Engineer: The target is a bacterial phosphatase. Its site spans helices, strands and loops, with a hydrophobic patch bordered by acidic residues. The binder is a 63-residue helical minibinder.

Target sequence: MTGLEPRGFRWVIAGRLAVSERIGGSGFQHRRVRREEEIAWLKEQGIDTVLSLLPASQNRAAYEAAGFTFRSVPVEGAPEEAAEVEAVFEALDELLAVPHASVLMHRDSVDDVVAGILAGYLIHASMLDDPIIATSVIQEIIGRPMGPEGRRLIPASS

Starting binder: MTEIQRRVAELAREAKSERARRFYERLPRRIGERLEDDPASAVRAEMVARLADEYSERVRARQ

Folding the sequences together gives this model.
């Protein structure tokens, strides 16, 4: 089976945290073959853990059958503040605490909310202490500007 | 202090903007915090170095 890179795939923390669009295609239809090819590609990259932000546990059975650890923390719409995504930050803390764990986080697409969650996590995890720098870093890594829906998910620093 | 600090200093010298330079120069301070006595701090330092790797790769790719 030939591996297929999921759309929008980017490493954020090399070998430890990546982001992408949902596997199996976007919109109305999802293809089983595409999903299987994307899972194969993810395994080739060393990814072994998935944190899904989708409303339900979409693709859990496929991920688990392939040997992935799977965690679901639904994030619907555009949360209004960092406190509303605290469960995502805590899930990332738990998953990344496992030695050598390599985590893919995805929702539907790599949009403003997902970018804000990534930047917010960098502050939450004390990897960076300046929200302006966290924003700039994530904008560069994912290749898109961050708007107000993302920026408000970044905890204030002290 | 470490190979990670050396690598980050190298990236700071190569930076093409003041913002990028400041980012790299601040990383050694955070990486150097109490690695030996706090396993969580050591994990954080390694992840910060890996974050810097991805950031620098994207900056270079933007050529």
């Amino acid at each position: 089976m030939t591996g297929l890179e999921p759309r929008g795939f980017r490493w954020v923390i090399a070998g430890r945290l990546a982001v992408s669009e949902r596997i199996g295609g976007s919109g109305f239809q999802h293809r089983r073959v595409r999903r299987e090819e994307e899972i194969a590609w993810l395994k080739e990259q060393g990814i072994d853990t998935v944190l899904s932000l989708l409303p339900a546990s979409q693709n859990r059975a496929a991920y688990e059958a392939a040997g992935f650890t799977f965690r679901s923390v639904p994030v619907e719409g555009a949360p209004e503040e960092a406190a509303e995504v605290e469960a995502v930050f805590e899930a990332l803390d738990e998953l990344l605490a496992v030695p050598h764990a390599s985590v893919l986080m995805h929702r539907d697409s790599v949009d403003d909310v997902v970018a804000g969650i990534l930047a917010g996590y960098l502050i939450h995890a004390s990897m960076l202490d300046d929200p302006i720098i966290a924003t700039s870093v994530i904008q560069e890594i994912i290749g898109r500007p961050m708007g107000p829906e993302g920026r408000r998910l970044i905890p204030a620093s002290s | 202090m470490t190979e990670i600090q050396r690598r980050v200093a190298e990236l700071a010298r190569e930076a093409k903007s003041e913002r990028a330079r400041r980012f790299y120069e601040r990383l050694p301070r955070r990486i150097g915090e109490r690695l030996e006595d706090d396993p969580a701090s050591a994990v954080r330092a390694e992840m910060v170095a890996r974050l810097a790797d991805e950031y620098s790769e994207r900056v270079r790719a933007r050529q």

Analyst: All structures and outcomes here are computed predictions, not laboratory measurements.

Engineer: Binder Phe23, in helix 2, contacts target Ile133 and Val137. Binder Leu51, in helix 3, sits among target Val12, Leu122, Met127, Leu128 and Val137. What do Phe23Asp and Leu51Ile do?

Analyst: The mutant scores below the start and has no reliable pose. A charge on hydrophobic surface, or isoleucine's different branching, may disturb the fit.

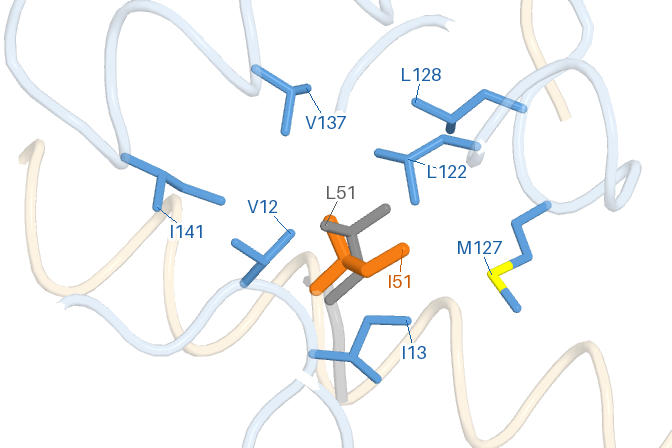
Leu51Ile, old side chain gray and new orange, with target residues including Val12, Leu122 and Met127 in blue. Each close-up shows one of several predicted models, with close polar atoms joined by dashes; the text goes by what most predictions agree on, which may be fewer bonds.

Engineer: And Arg44Leu with Arg58Lys, in helix 3? Arg44 meets target Ser126 and Met127, while Arg58 meets target Arg10, Glu140 and Ile141.

Analyst: Predicted affinity falls sharply. The binder's placement becomes uncertain, and either substitution could be responsible.

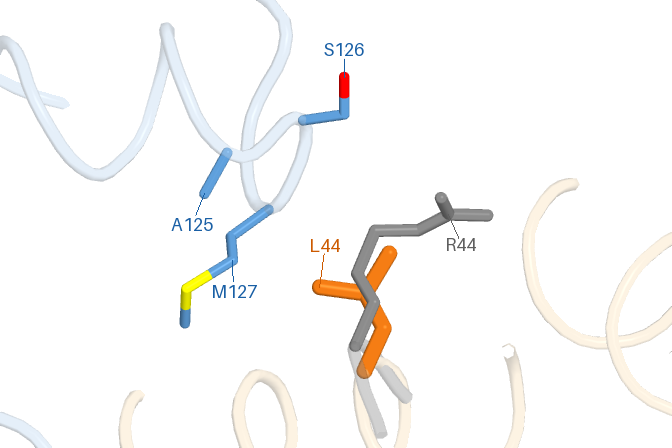
Arg44Leu, overlaid on the earlier pose, beside target Ala125, Ser126 and Met127.

Engineer: Binder Leu27, in helix 2, only grazes target Leu128. What about Leu27Phe?

Analyst: The predicted effect is negative. No dependable pose emerges, though the ring may be too bulky here.

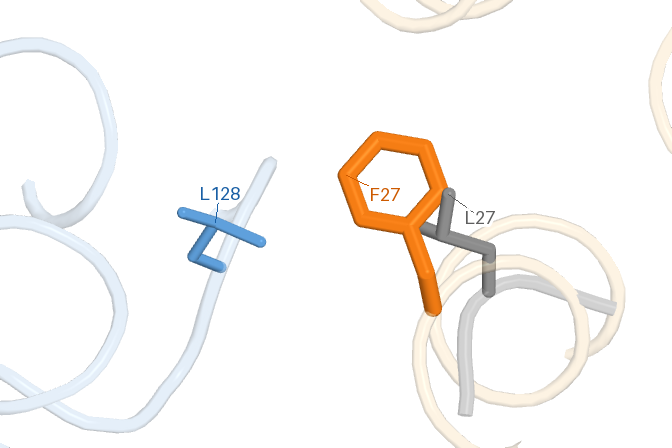
Leu27Phe, overlaid on the earlier pose, near target Leu128.

Engineer: What about Arg44Glu alone, beside target Ser126 and Met127?

Analyst: It scores far below the start, with no settled pose. Reversing the charge may be unfavorable near a site with acidic edges.

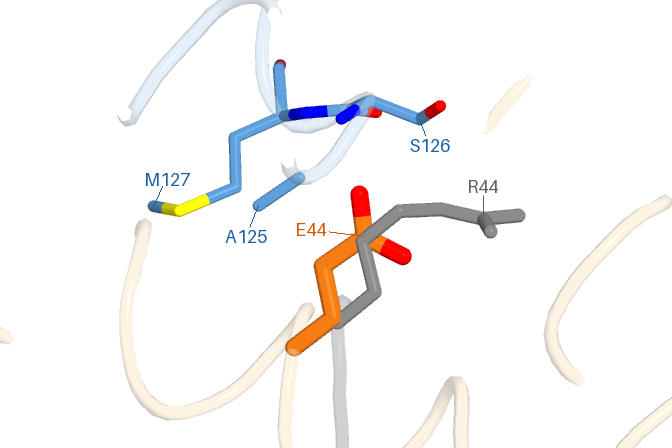
Arg44Glu, overlaid on the earlier pose, with target Ala125, Ser126 and Met127.

Engineer: Binder Glu54, in helix 3, lies against target Trp11, Val12, Ala14 and Ile141. How does Glu54Val fare?

Analyst: Predicted affinity rises, making this the best design so far. Valine keeps those contacts and adds target Ile13, probably suiting these nonpolar neighbors better than a carboxylate. Binder Arg58 stops packing against target Arg10 and hydrogen-bonds to the target backbone at Glu140 and Ile141.

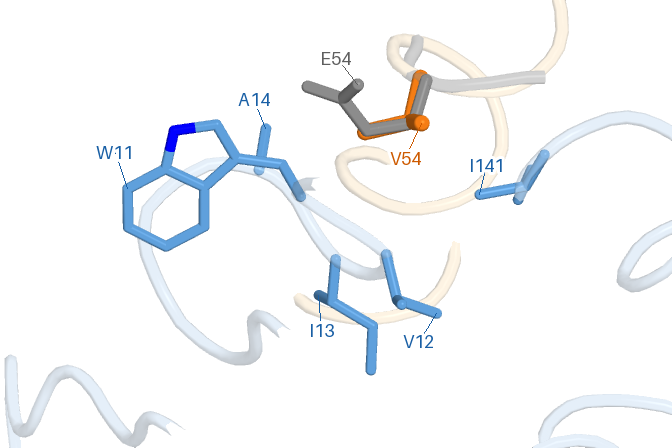
Glu54Val among target Trp11, Val12, Ile13, Ala14 and Ile141.

Engineer: With Val54 kept, binder Arg44 touches target Ser126, and binder Leu51 touches target Val12, Leu122 and Met127. What about Arg44Gly with Leu51Phe?

Analyst: The pair is predicted to diminish binding greatly, leaving the pose unresolved. Glycine may loosen the helix, or phenylalanine may crowd the patch.

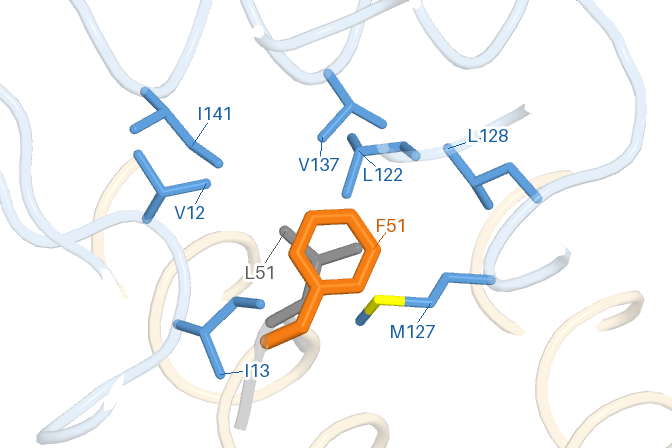
Leu51Phe with target residues including Val12, Leu122 and Met127.

Engineer: And Arg44Leu with Arg50Met? Arg44 contacts target Ser126. Arg50, in helix 3, rests on target Ile13 and Ala14, hydrogen-bonding to the latter's backbone.

Analyst: This scores far below the best design so far and cannot be placed reliably. Arg50's bonding may matter, but losing Arg44 could suffice.

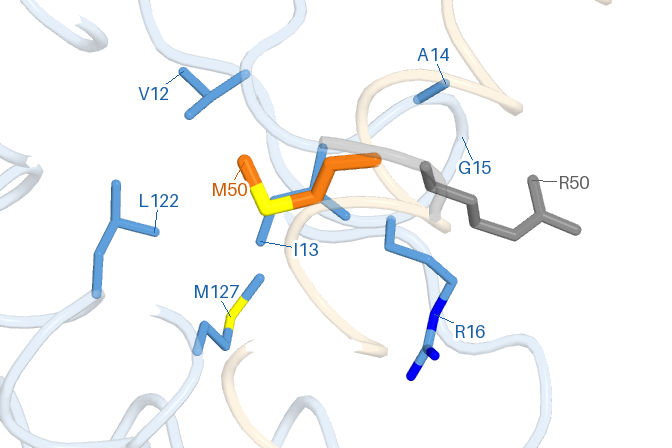
Arg50Met, overlaid on the earlier pose, near target Ile13, Ala14 and Gly15.

Engineer: Binder Pro28, in helix 2, has no lasting target contact, and binder Val59, in helix 3, touches target Glu140. What do Pro28Leu and Val59Leu give?

Analyst: Predicted affinity is about unchanged, so neither is kept. Both leucines behave like the residues they replace, while binder Leu51 loses target Val12.

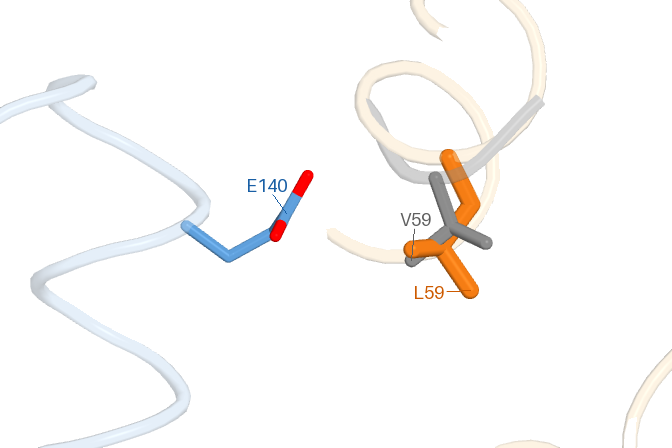
Val59Leu beside target Glu140.

Engineer: How about Phe23Val with Arg62Lys? Phe23 now contacts target Leu128, Ile133 and Val137, and Arg62, in helix 3, forms a salt bridge with target Glu140.

Analyst: The mutant scores about level and is not carried forward. Lysine preserves the bridge. Val23 retains only target Val137, but binder Leu27 gains target Leu128, perhaps compensating.

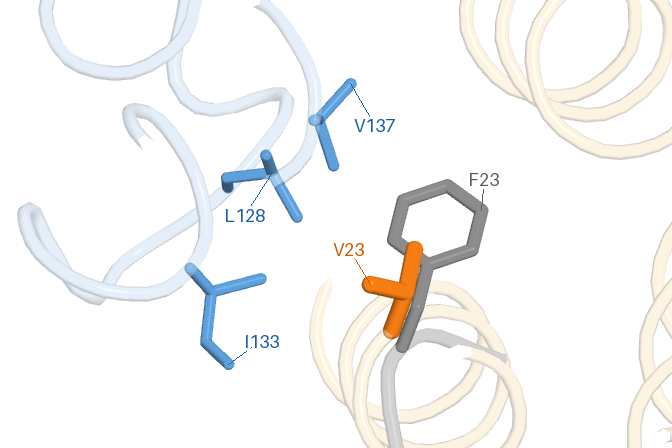
Phe23Val with target Leu128, Ile133 and Val137.

Engineer: Binder Arg26, in helix 2, brushes target Asp129 and Ile133. Binder Val48, in helix 3, contacts target Met127. What about Arg26Met with Val48Ala?

Analyst: The predicted effect is positive, and both join the best design so far. Met26 lies against target Leu128 and Ile133, while Ala48 hardly reaches target Met127. Binder Arg22 and Arg30 gain salt bridges to target Asp130 and Asp129, respectively. Helix 2 may sit more snugly, though neither substitution can be credited alone.

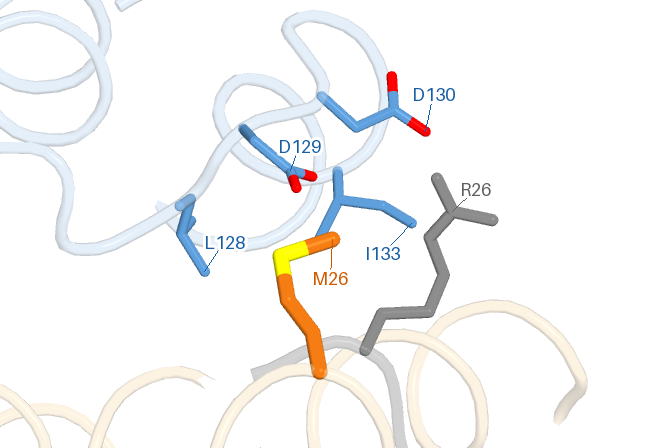
Arg26Met with target Leu128, Asp129, Asp130 and Ile133.

Engineer: What do Pro28Leu and Val59Leu do on this background? Pro28 still lacks a steady partner, and Val59 still meets target Glu140.

Analyst: They are predicted to boost binding greatly, and both are kept. Their own contacts stay the same, but binder Met26 gains target Asp130, and binder Leu27 gains target Met127 and Leu128. Binder Arg58 loses its packing against target Glu140. Proline disrupts helices, so removing it may help helix 2 settle, although Leu59 could contribute. The benefit apparently depends on Met26, Ala48 or both.

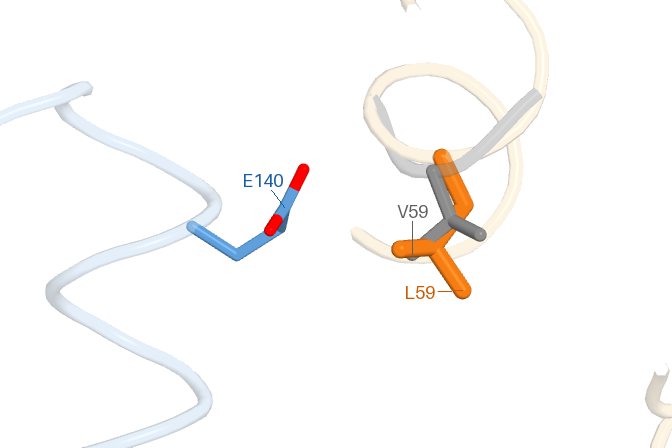
Val59Leu next to target Glu140.

Engineer: With binder Leu27 now against target Met127 and Leu128, how does Leu27Tyr fare?

Analyst: Predicted affinity falls steeply. Tyrosine keeps only target Leu128, and binder Met26 loses target Leu128 and Asp130. As with phenylalanine, the ring probably fits poorly.

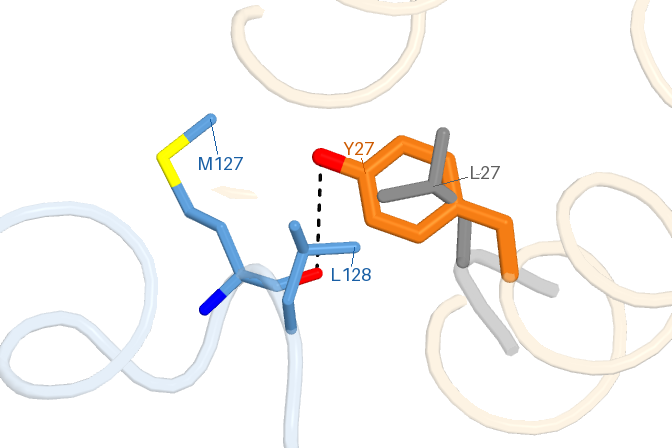
Leu27Tyr with target Met127 and Leu128.

Engineer: And Arg50Phe with Leu59Val? Arg50 holds target Ile13 and Ala14, and Leu59 touches target Glu140.

Analyst: The predicted effect is strongly negative. The binder adopts a different pose, where Phe50 skims target Leu128 and Val59 has no steady contact. Losing the hydrogen bonds to target Ala14 may contribute, but the substitutions' effects cannot be separated.

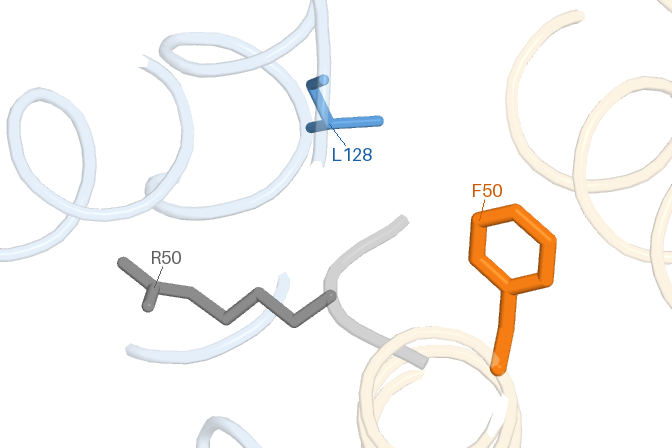
Arg50Phe near target Leu128, with the earlier binder overlaid on the mutant's pose.

Engineer: What about Leu27Asp with Arg34Asn? Leu27 contacts target Met127 and Leu128, while Arg34, in a binder loop, lightly touches target Ala125 and Ser126.

Analyst: It scores far below the best design so far. The pose shifts, neither new residue holds a contact, and binder Phe23 and Met26 lose some packing. Aspartate probably suits this hydrophobic spot poorly, though Asn34 may share responsibility.

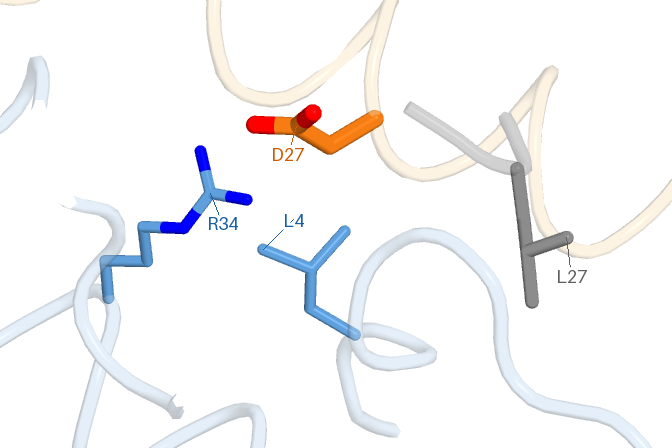
Leu27Asp with the target's Leu4 and Arg34, the earlier binder overlaid on the mutant's pose.

Engineer: And Arg19Glu with Leu27Val? Arg19, in helix 2, just reaches target Ser136, and Leu27 rests on target Met127 and Leu128.

Analyst: The predicted effect is roughly neutral, and neither is kept. Glu19 hydrogen-bonds to target Ser136, while Val27 only grazes target Leu128. The new bond, plus added packing from binder Arg34 and Leu51, may offset the smaller side chain.

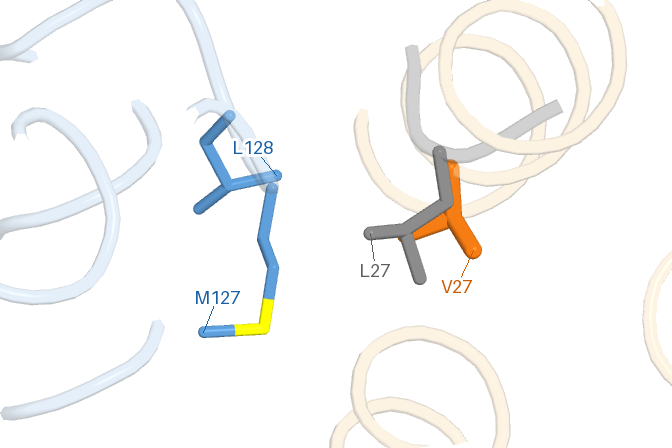
Leu27Val with target Met127 and Leu128.

Engineer: Binder Met26 touches target Leu128, Asp129, Asp130 and Ile133. Binder Met47, in helix 3, touches target Ile13, Arg16 and Leu96. What do Met26Glu and Met47Leu do?

Analyst: Predicted affinity falls a long way. In a different pose, Glu26 has no stable contact and Leu47 sits against target Val137, Glu140 and Ile141. Either the new charge or leucine's branching might upset the original fit.

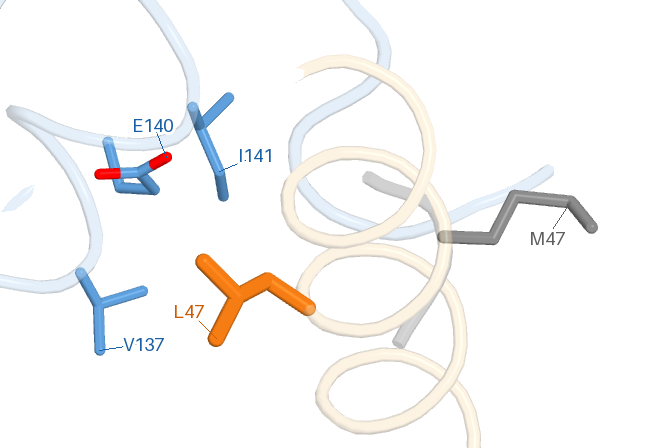
Met47Leu with target Val137, Glu140 and Ile141, the earlier binder overlaid on the mutant's pose.

Engineer: And Met26Glu alone, starting from those same contacts?

Analyst: It scores about the same as the best design so far and is not kept. Glu26 retains target Leu128, Asp129 and Ile133. Its hydrogen bonds to the target backbone at Asp129 and Asp130 may balance the repulsion from Asp129. This implicates Met47Leu, alone or in combination, in the previous mutant's fall.

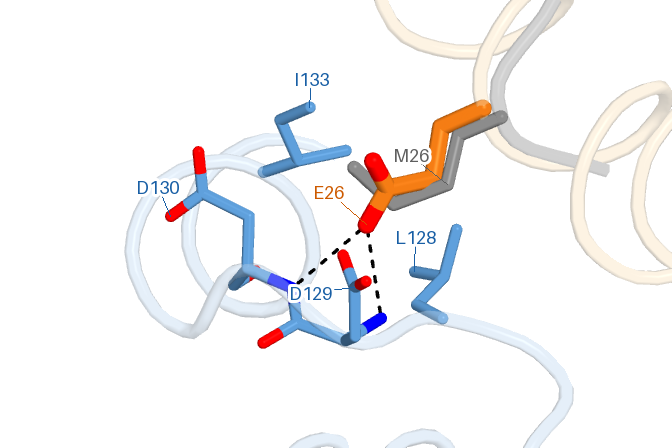
Met26Glu with target Leu128, Asp129, Asp130 and Ile133.

Engineer: Which design is best overall?

Analyst: The one with Arg26Met, Pro28Leu, Val48Ala, Glu54Val and Val59Leu. It scores far above the start and has a confidently predicted interface.

Its sequence: MTEIQRRVAELAREAKSERARRFYEMLLRRIGERLEDDPASAVRAEMAARLADVYSERLRARQ

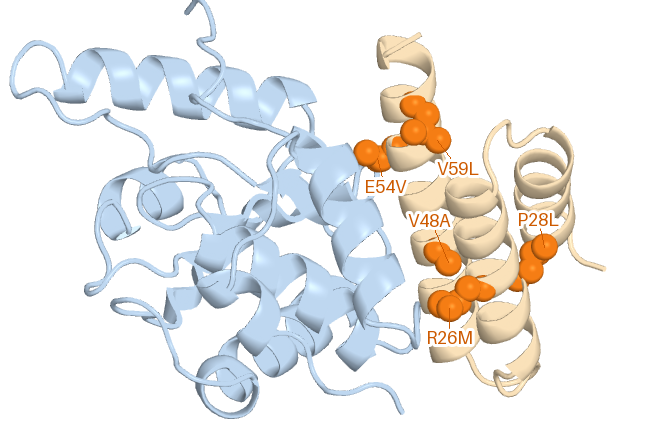
The whole final complex, target pale blue and binder pale orange, with side chains that differ from the start as orange spheres.

Engineer: What does this target want from a binder?

Analyst: On binder helix 3, the predictions favor nonpolar Met47, Leu51 and Val54 around target Ile13, with binder Arg50 bonding to the backbone of target Ala14. Binder Tyr55, Arg58, Leu59 and a positive charge at 62 cover the region of target Glu140 and Ile141.

On binder helix 2, they favor a modest aliphatic residue at 27 against target Met127 and Leu128, a hydrophobic residue at 23, and arginines at 29 and 30 facing target Asp129. Position 26 accepts methionine or glutamate. Leucines at 28 and 59 help as a pair once Met26 and Ala48 are present.

The predictions disfavor aromatic rings at 27 and any tested replacement of Arg44, although its contacts do not explain that sensitivity. Aspartate at 23 or 27 and substitutions at 47, 50 or 51 also look risky, though that evidence comes only from paired substitutions.